Sequence edits to a minibinder against sulfhydryl oxidase

The target was sulfhydryl oxidase from Aegilops tauschii subsp. strangulata.

Target sequence: MDTKVAPLTKEEVGRATWMLLHTIAAQFPDEPTRQQKRDAKELMALLSRIYPCKECAEHFKEVLKANPVQAGSQAEFSQWLCYVHNVVNRRSKRGEPKQIL

Starting binder sequence: MLKEKRKEAAKRFRKMLKKKLLKLSKKNGKNSKFLKELYQFLDKAFDMLAKVGDDKRGDYRFKIAFRLLKAIFSFIIDNFDDQ

All structures and outcomes described here came from computation, and none was measured by experiment.

(1) The first candidate carried the binder edits E37→Y, R61→S, A71→I and F75→I. E37 had met target L46 and R49, R61 target T23 and Q27, and F75 target L8, V13 and P52, while A71 grazed target L8. The resulting binder was predicted to be far looser than the incumbent, the best design so far and here the starting one. The pose shifted, Y37 lost a salt bridge to target R49, S61 hydrogen-bonded to target Q27, and I75 fell short of target P52. Losing the aromatic ring may have contributed.

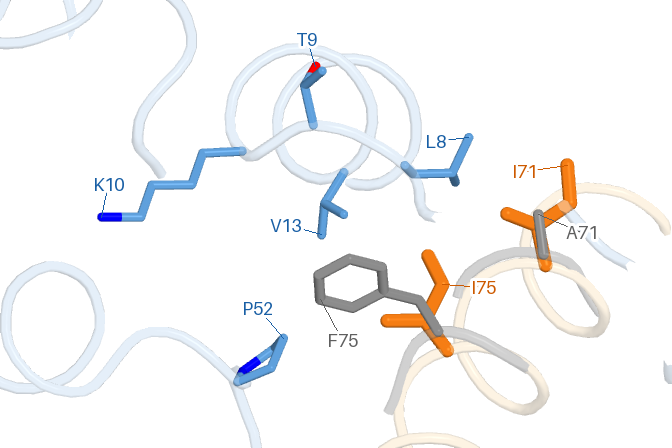
F75→I and A71→I near target L8, V13 and P52, with old side chains gray, new ones orange and target residues blue. Here and below, any dashes link polar atoms that lie close in one sampled model; the text counts only contacts that most of the models share.

(2) E37→D shortened the acid paired with target R49, and F75→Y added a hydroxyl to the ring on target L8, V13 and P52. Placed in the incumbent, the edits shifted predicted binding favorably and were carried forward. D37 kept the salt bridge and Y75 additionally reached target K10, although binder K33 came near the like-charged target R49. The longer aromatic side chain plausibly helped, but neither edit was tested alone.

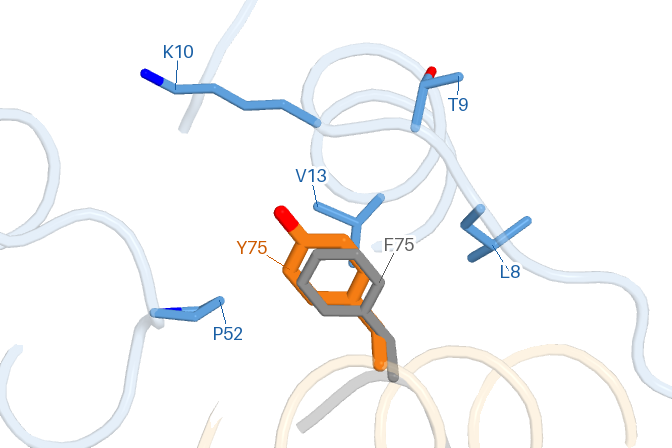
F75→Y beside target L8, K10, V13 and P52.

(3) R67→Q altered a residue with no lasting target contact, and I76→S one that rested on target P52. With this variant, binding was expected to stay about level, and the incumbent remained. Q67 made no stable contact either, and S76 only brushed the proline, suggesting that little depended on bulk at position 76.

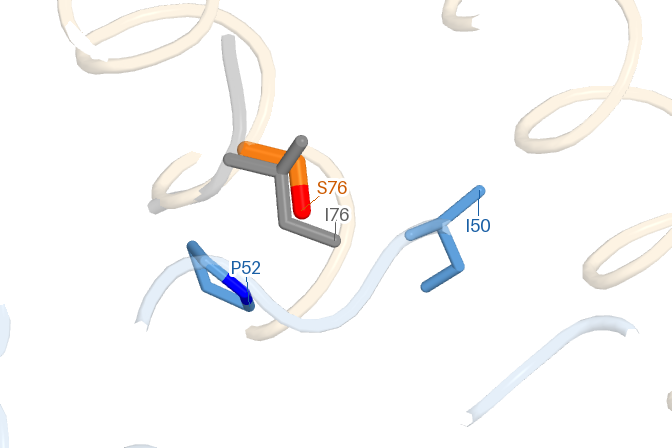
I76→S near target I50 and P52.

(4) V52→G removed a loop side chain lying against target Q27, and A71→L enlarged one touching target L8. The predicted outcome was a more stable complex, and both edits were kept. The new residues made only glancing contact, but the backbone of binder G58 gained a hydrogen bond to target Q27. Binder R61 also reached target A26, while binder Y75 left target K10. Glycine may have let the loop settle into a better position.

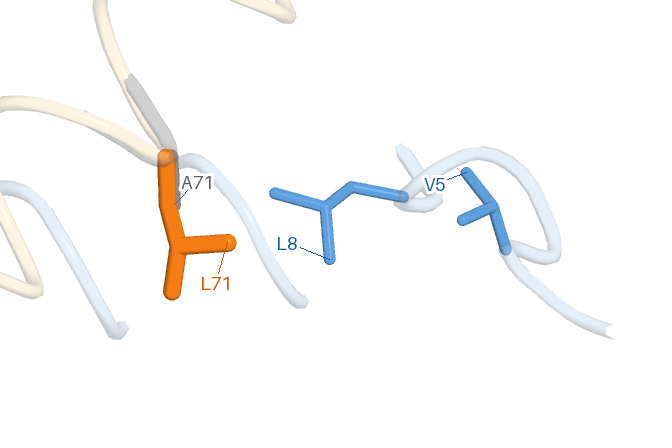
A71→L beside target V5 and L8.

(5) The loop edits G53→P and D55→T came with R61→L in the third helix. G53 had grazed target Q27, D55 had no regular partner, and R61 had lain on target T23, A26 and Q27. Against the target, the edits made for a better predicted binder, which became the incumbent. P53 rested on target Q27, and L61 kept target T23 and Q27. Proline may have stiffened the loop, though its contribution was not isolated.

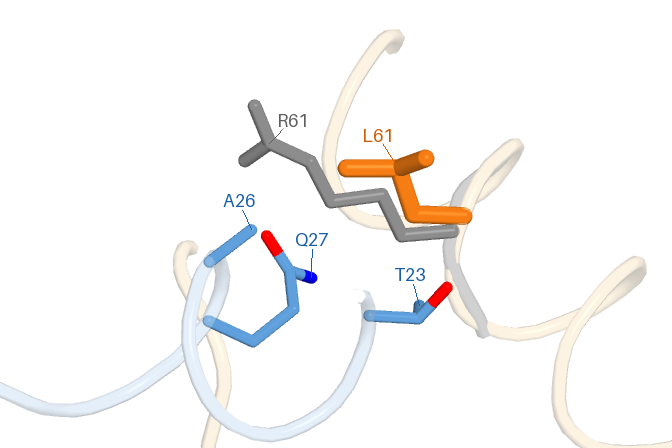
R61→L beside target T23, A26 and Q27.

(6) This candidate combined F41→K, L61→N and S74→E. F41, in the second helix, had sat among target L43, L46, L47 and I50. L61 had touched target T23 and Q27, and S74 nothing consistently. With these edits the predicted interaction was severely undermined, and they were discarded. No reliable pose emerged, so the new contacts were unknown. A likely cause was the cost of burying charged lysine among aliphatic side chains.

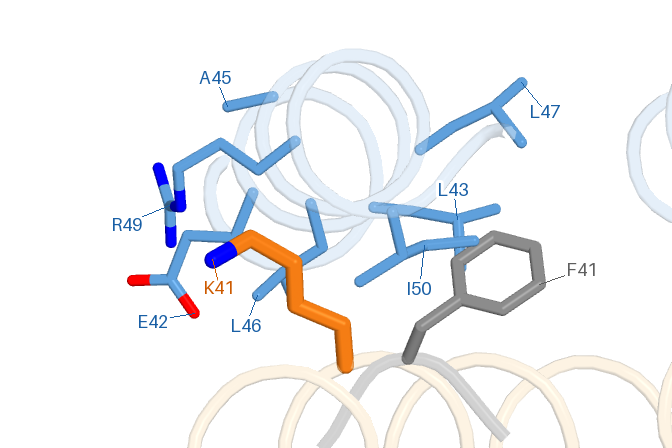
F41→K laid onto the earlier design's pose, near target L43, L46, L47 and I50.

(7) D37→Y, F41→I and M48→V all lay in the second helix. D37 had paired with target R49, F41 had filled the cluster around target L47, and M48 had reached target I24, F28, D39, A40 and L43. On evaluation, the binder was predicted to be far looser than the incumbent, which was retained. It could not be placed with confidence. The shorter, β-branched isoleucine and valine may have underfilled their sites.

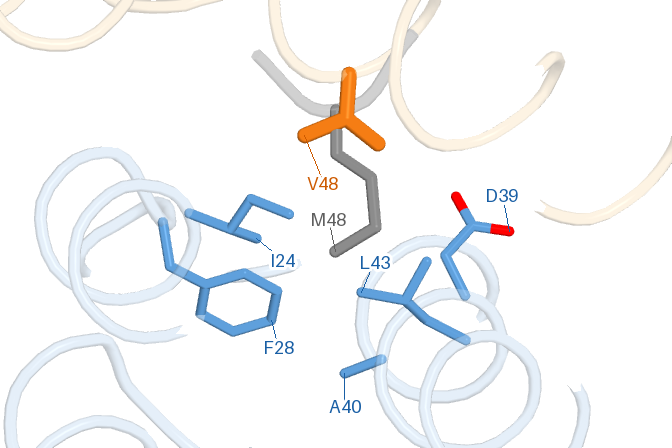
M48→V laid onto the earlier design's pose, near target I24, F28, A40 and L43.

(8) D37→W replaced the acid beside target L46 and R49, and I72→K a residue seated on target A16, T17 and L20. Introduced into the incumbent, they shifted predicted binding unfavorably and were dropped. In an altered pose, W37 lay on target R49 without a salt bridge, K72 met target A16 and M19, and binder F41 reached target T17 and L21. Lysine probably suited the largely nonpolar seat poorly, although the bulky tryptophan could also have moved the binder.

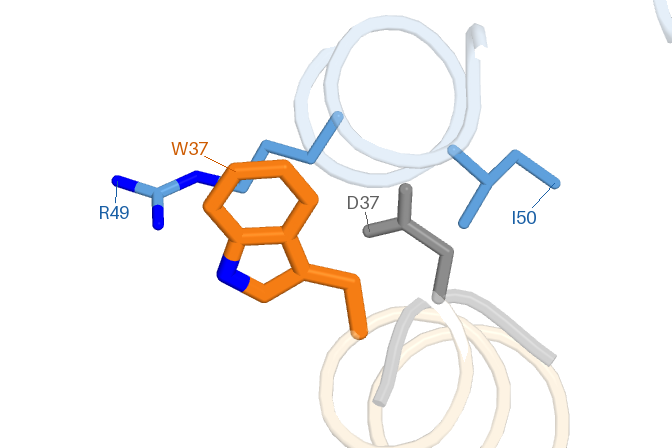
D37→W near target R49 and I50, with the old binder laid onto the new pose.

(9) I72→T and Y75→L shrank neighbors on the third helix, the first touching target A16, T17 and L20 and the second target L8, V13 and P52. For this variant, binding was expected to decrease, so the incumbent stood. T72 retained only target L20, and L75 only target V13. Poorer coverage of this hydrophobic surface was the likely reason.

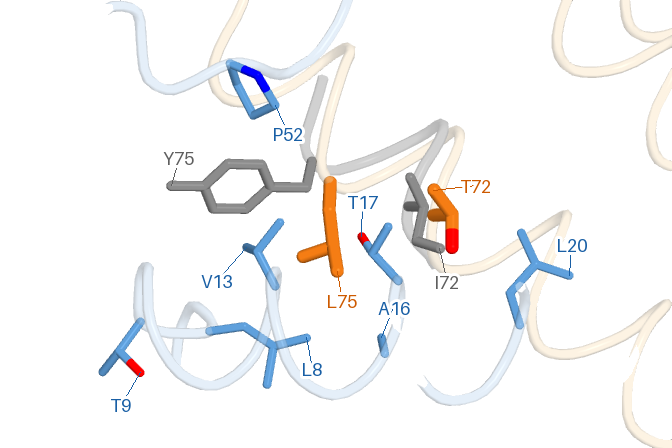
Y75→L and I72→T near target L8, V13, A16, L20 and P52.

(10) F34→Y, K44→I and L68→N came next. F34 had touched target I50, K44 had formed salt bridges with target D39 and E42, and L68 had covered target A16, M19 and L20. The modelled outcome was an essentially unchanged stability, and the edits were not adopted. Y34 hydrogen-bonded to the backbone of target I50, as did binder Q40 to target E42. I44 kept its packing without the salt bridges, and N68 lost target L20. Gains and losses may have cancelled.

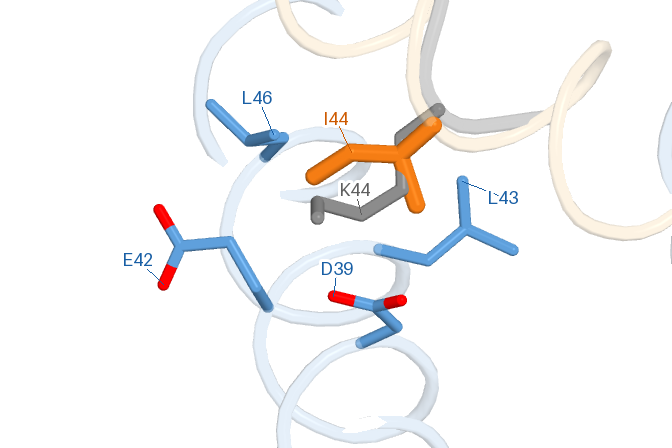
K44→I beside target D39, E42 and L43.

(11) K44→I again removed the charge facing target D39 and E42, now with F66→L, which had no steady partner, and N79→E, which bordered target P52. These made for a binder predicted to be about equal to the incumbent, which stayed. I44 still lay against target D39, E42 and L43, and E79 against the proline. The salt bridges appeared dispensable, perhaps because water competes effectively for such charges.

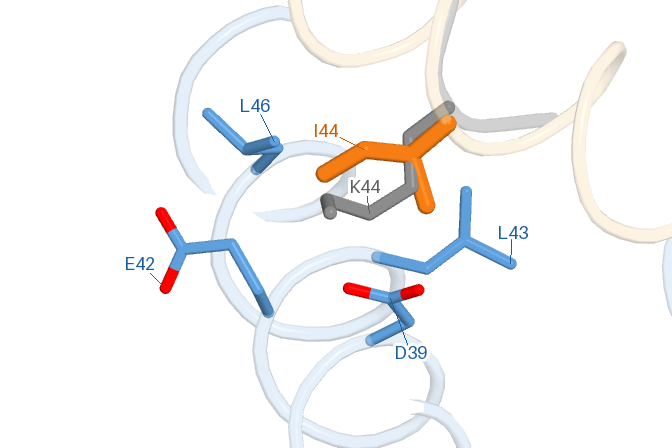
K44→I with target D39, E42, L43 and L46.

(12) L38→Q changed a contact with target I50, M48→A truncated the side chain reaching toward target I24, F28 and L43, and L61→M changed a contact with target T23 and Q27. Owing to these edits, the computed interaction was greatly weakened, and none was kept. No dependable pose was found. Emptying the methionine's site and making position 38 polar could each have cost hydrophobic burial.

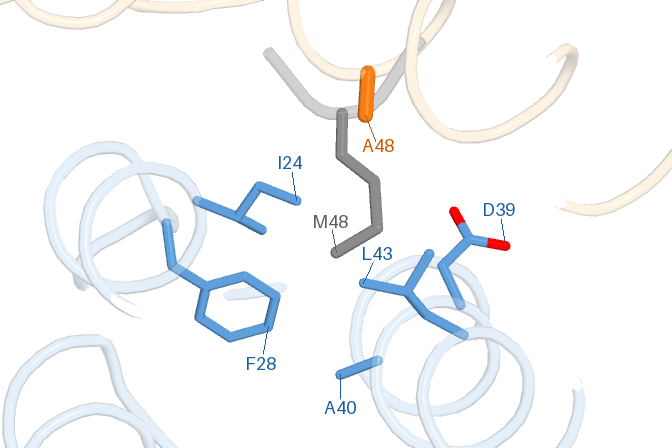
M48→A laid onto the earlier design's pose, near target I24, F28, A40 and L43.

(13) K44→T replaced the lysine bridging target D39 and E42, and L61→M the leucine on target T23 and Q27. The resulting binder was predicted to be about as tight as the incumbent and did not replace it. T44 touched target D39 and L43 without salt bridges, and M61 kept the leucine's partners. This tolerance of methionine pointed to position 38 or 48 as the source of the preceding loss.

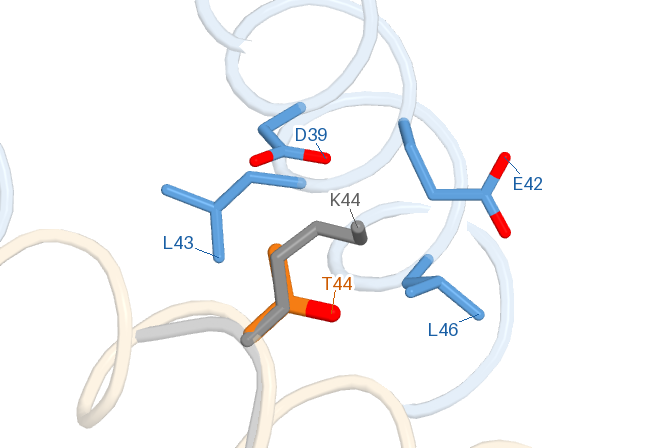
K44→T beside target D39, E42 and L43.

(14) F34→Y, next to target I50, and L68→N, over target A16, M19 and L20, were tried with binder K44 intact. Placed in the incumbent, they left predicted binding roughly where it was and were set aside. Y34 again bonded to the backbone of target I50. N68 withdrew from target L20, but binder F41 gained that contact, possibly compensating.

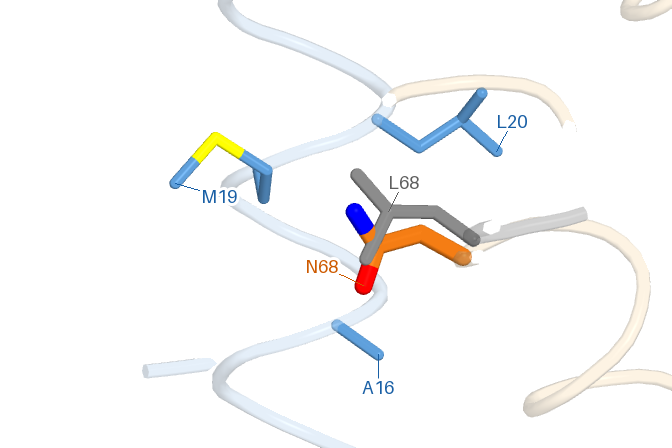
L68→N beside target A16, M19 and L20.

(15) F34→Y, at target I50, was then paired with L61→R, which restored the original residue facing target T23 and Q27. Once both were made, binding was expected to remain about level, and the incumbent was kept. The tyrosine's hydrogen bond recurred, and R61 touched the same partners as leucine. Arginine, leucine and methionine probably all offered enough aliphatic length there.

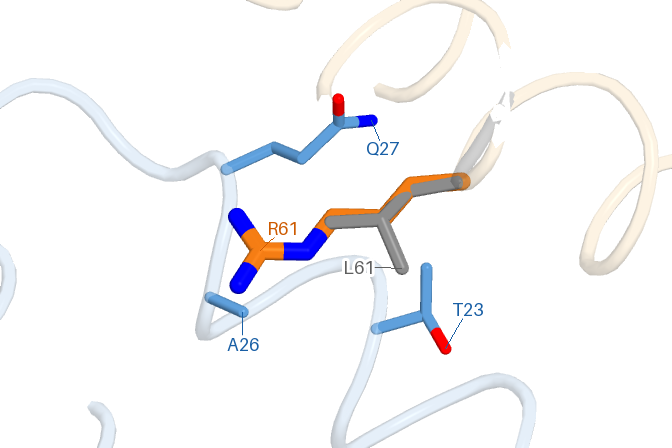
L61→R beside target T23, A26 and Q27.

(16) G58→D replaced the glycine whose backbone bonded to target Q27, and L68→V shortened the residue on target A16, M19 and L20. The predicted outcome was a destabilized complex, and the candidate was rejected. V68 kept its partners, whereas D58 lost the hydrogen bond and binder L61 left target T23 and Q27. This suggested that the added side chain at position 58 was the more disruptive edit.

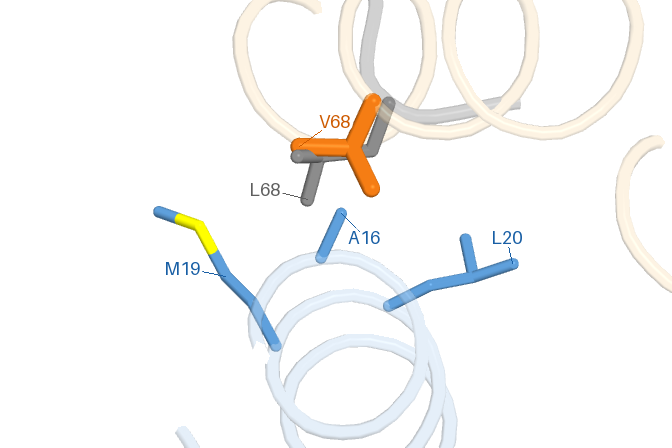
L68→V beside target A16, M19 and L20.

(17) F34→Y was combined with K51→A, A65→G and L71→R. F34 had rested on target I50 and A65 on target T23, while L71 skimmed target L8 and K51 had no lasting contact. Against the target, the set made for a better predicted binder and was carried forward. R71 lay along target V5 and L8 and hydrogen-bonded to the backbone of target A6. Y34 made its usual bond, G65 only grazed the surface, and binder L49 gained a backbone hydrogen bond to target Q27. Binder D47 also no longer sat near the like-charged target D39. Arginine's reach to the target's N-terminal loop was a plausible contributor, though not separable from the rest.

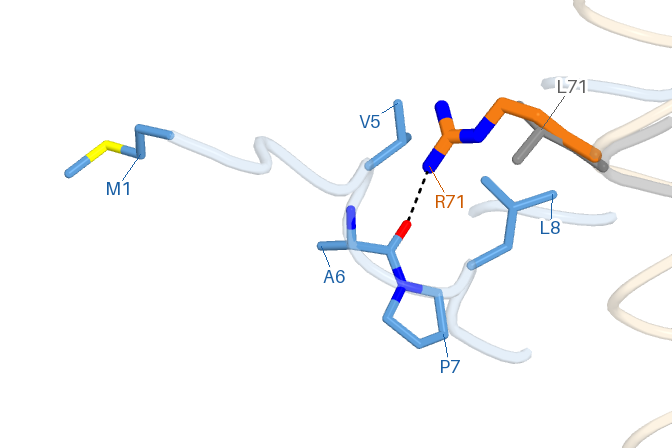
L71→R beside target V5, A6, P7 and L8.

(18) D37→N neutralized the partner of target R49, I64→E changed a residue grazing target T23, and L68→K put a charge over target A16, M19 and L20. Under these edits the predicted interaction was largely undisturbed, and the incumbent remained. N37 touched target L46 and R49 without a salt bridge, and E64 had no stable contact. K68 kept the leucine's partners, presumably through its methylene chain.

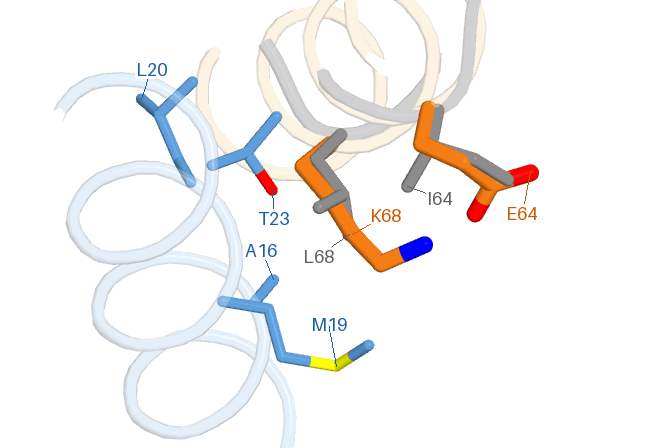
L68→K and I64→E near target A16, M19, L20 and T23.

The best design overall was candidate 17, predicted to bind far better than the start and with a confidently modelled interface. It had accumulated F34→Y, E37→D, K51→A, V52→G, G53→P, D55→T, R61→L, A65→G, A71→R (by way of leucine) and F75→Y.

Final binder sequence: MLKEKRKEAAKRFRKMLKKKLLKLSKKNGKNSKYLKDLYQFLDKAFDMLAAGPDTKRGDYLFKIGFRLLKRIFSYIIDNFDDQ

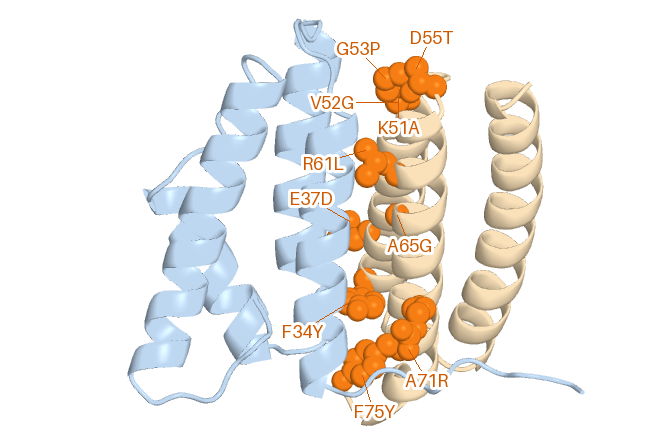
The final complex, with the target pale blue, the binder pale orange and side chains that differ from the start as orange spheres.

Overall, the predictions favored two binder helices covering a hydrophobic target surface, although grouped edits left each position's role an inference. On the second helix, they favored aromatic F41 against target L43, L46, L47 and I50, and long, nonpolar M48 toward target I24 and F28. On the third, they favored hydrophobic I72 on target A16, T17 and L20, and an aromatic residue at position 75 spanning target L8, V13 and P52. Around this core, the preferred design had G58 bonding through its backbone to target Q27, and R71 reaching the backbone of target A6.

Binder positions 44, 61, 68 and 76 were more permissive, the salt bridges from positions 37 and 44 appeared optional, and the hydrogen bond from binder Y34 brought no clear gain of its own. The edits to avoid, according to the predictions, were a charge at binder position 41 or 72, smaller side chains at 41, 48 or 72, loss of the ring at 75, and aspartate in place of G58.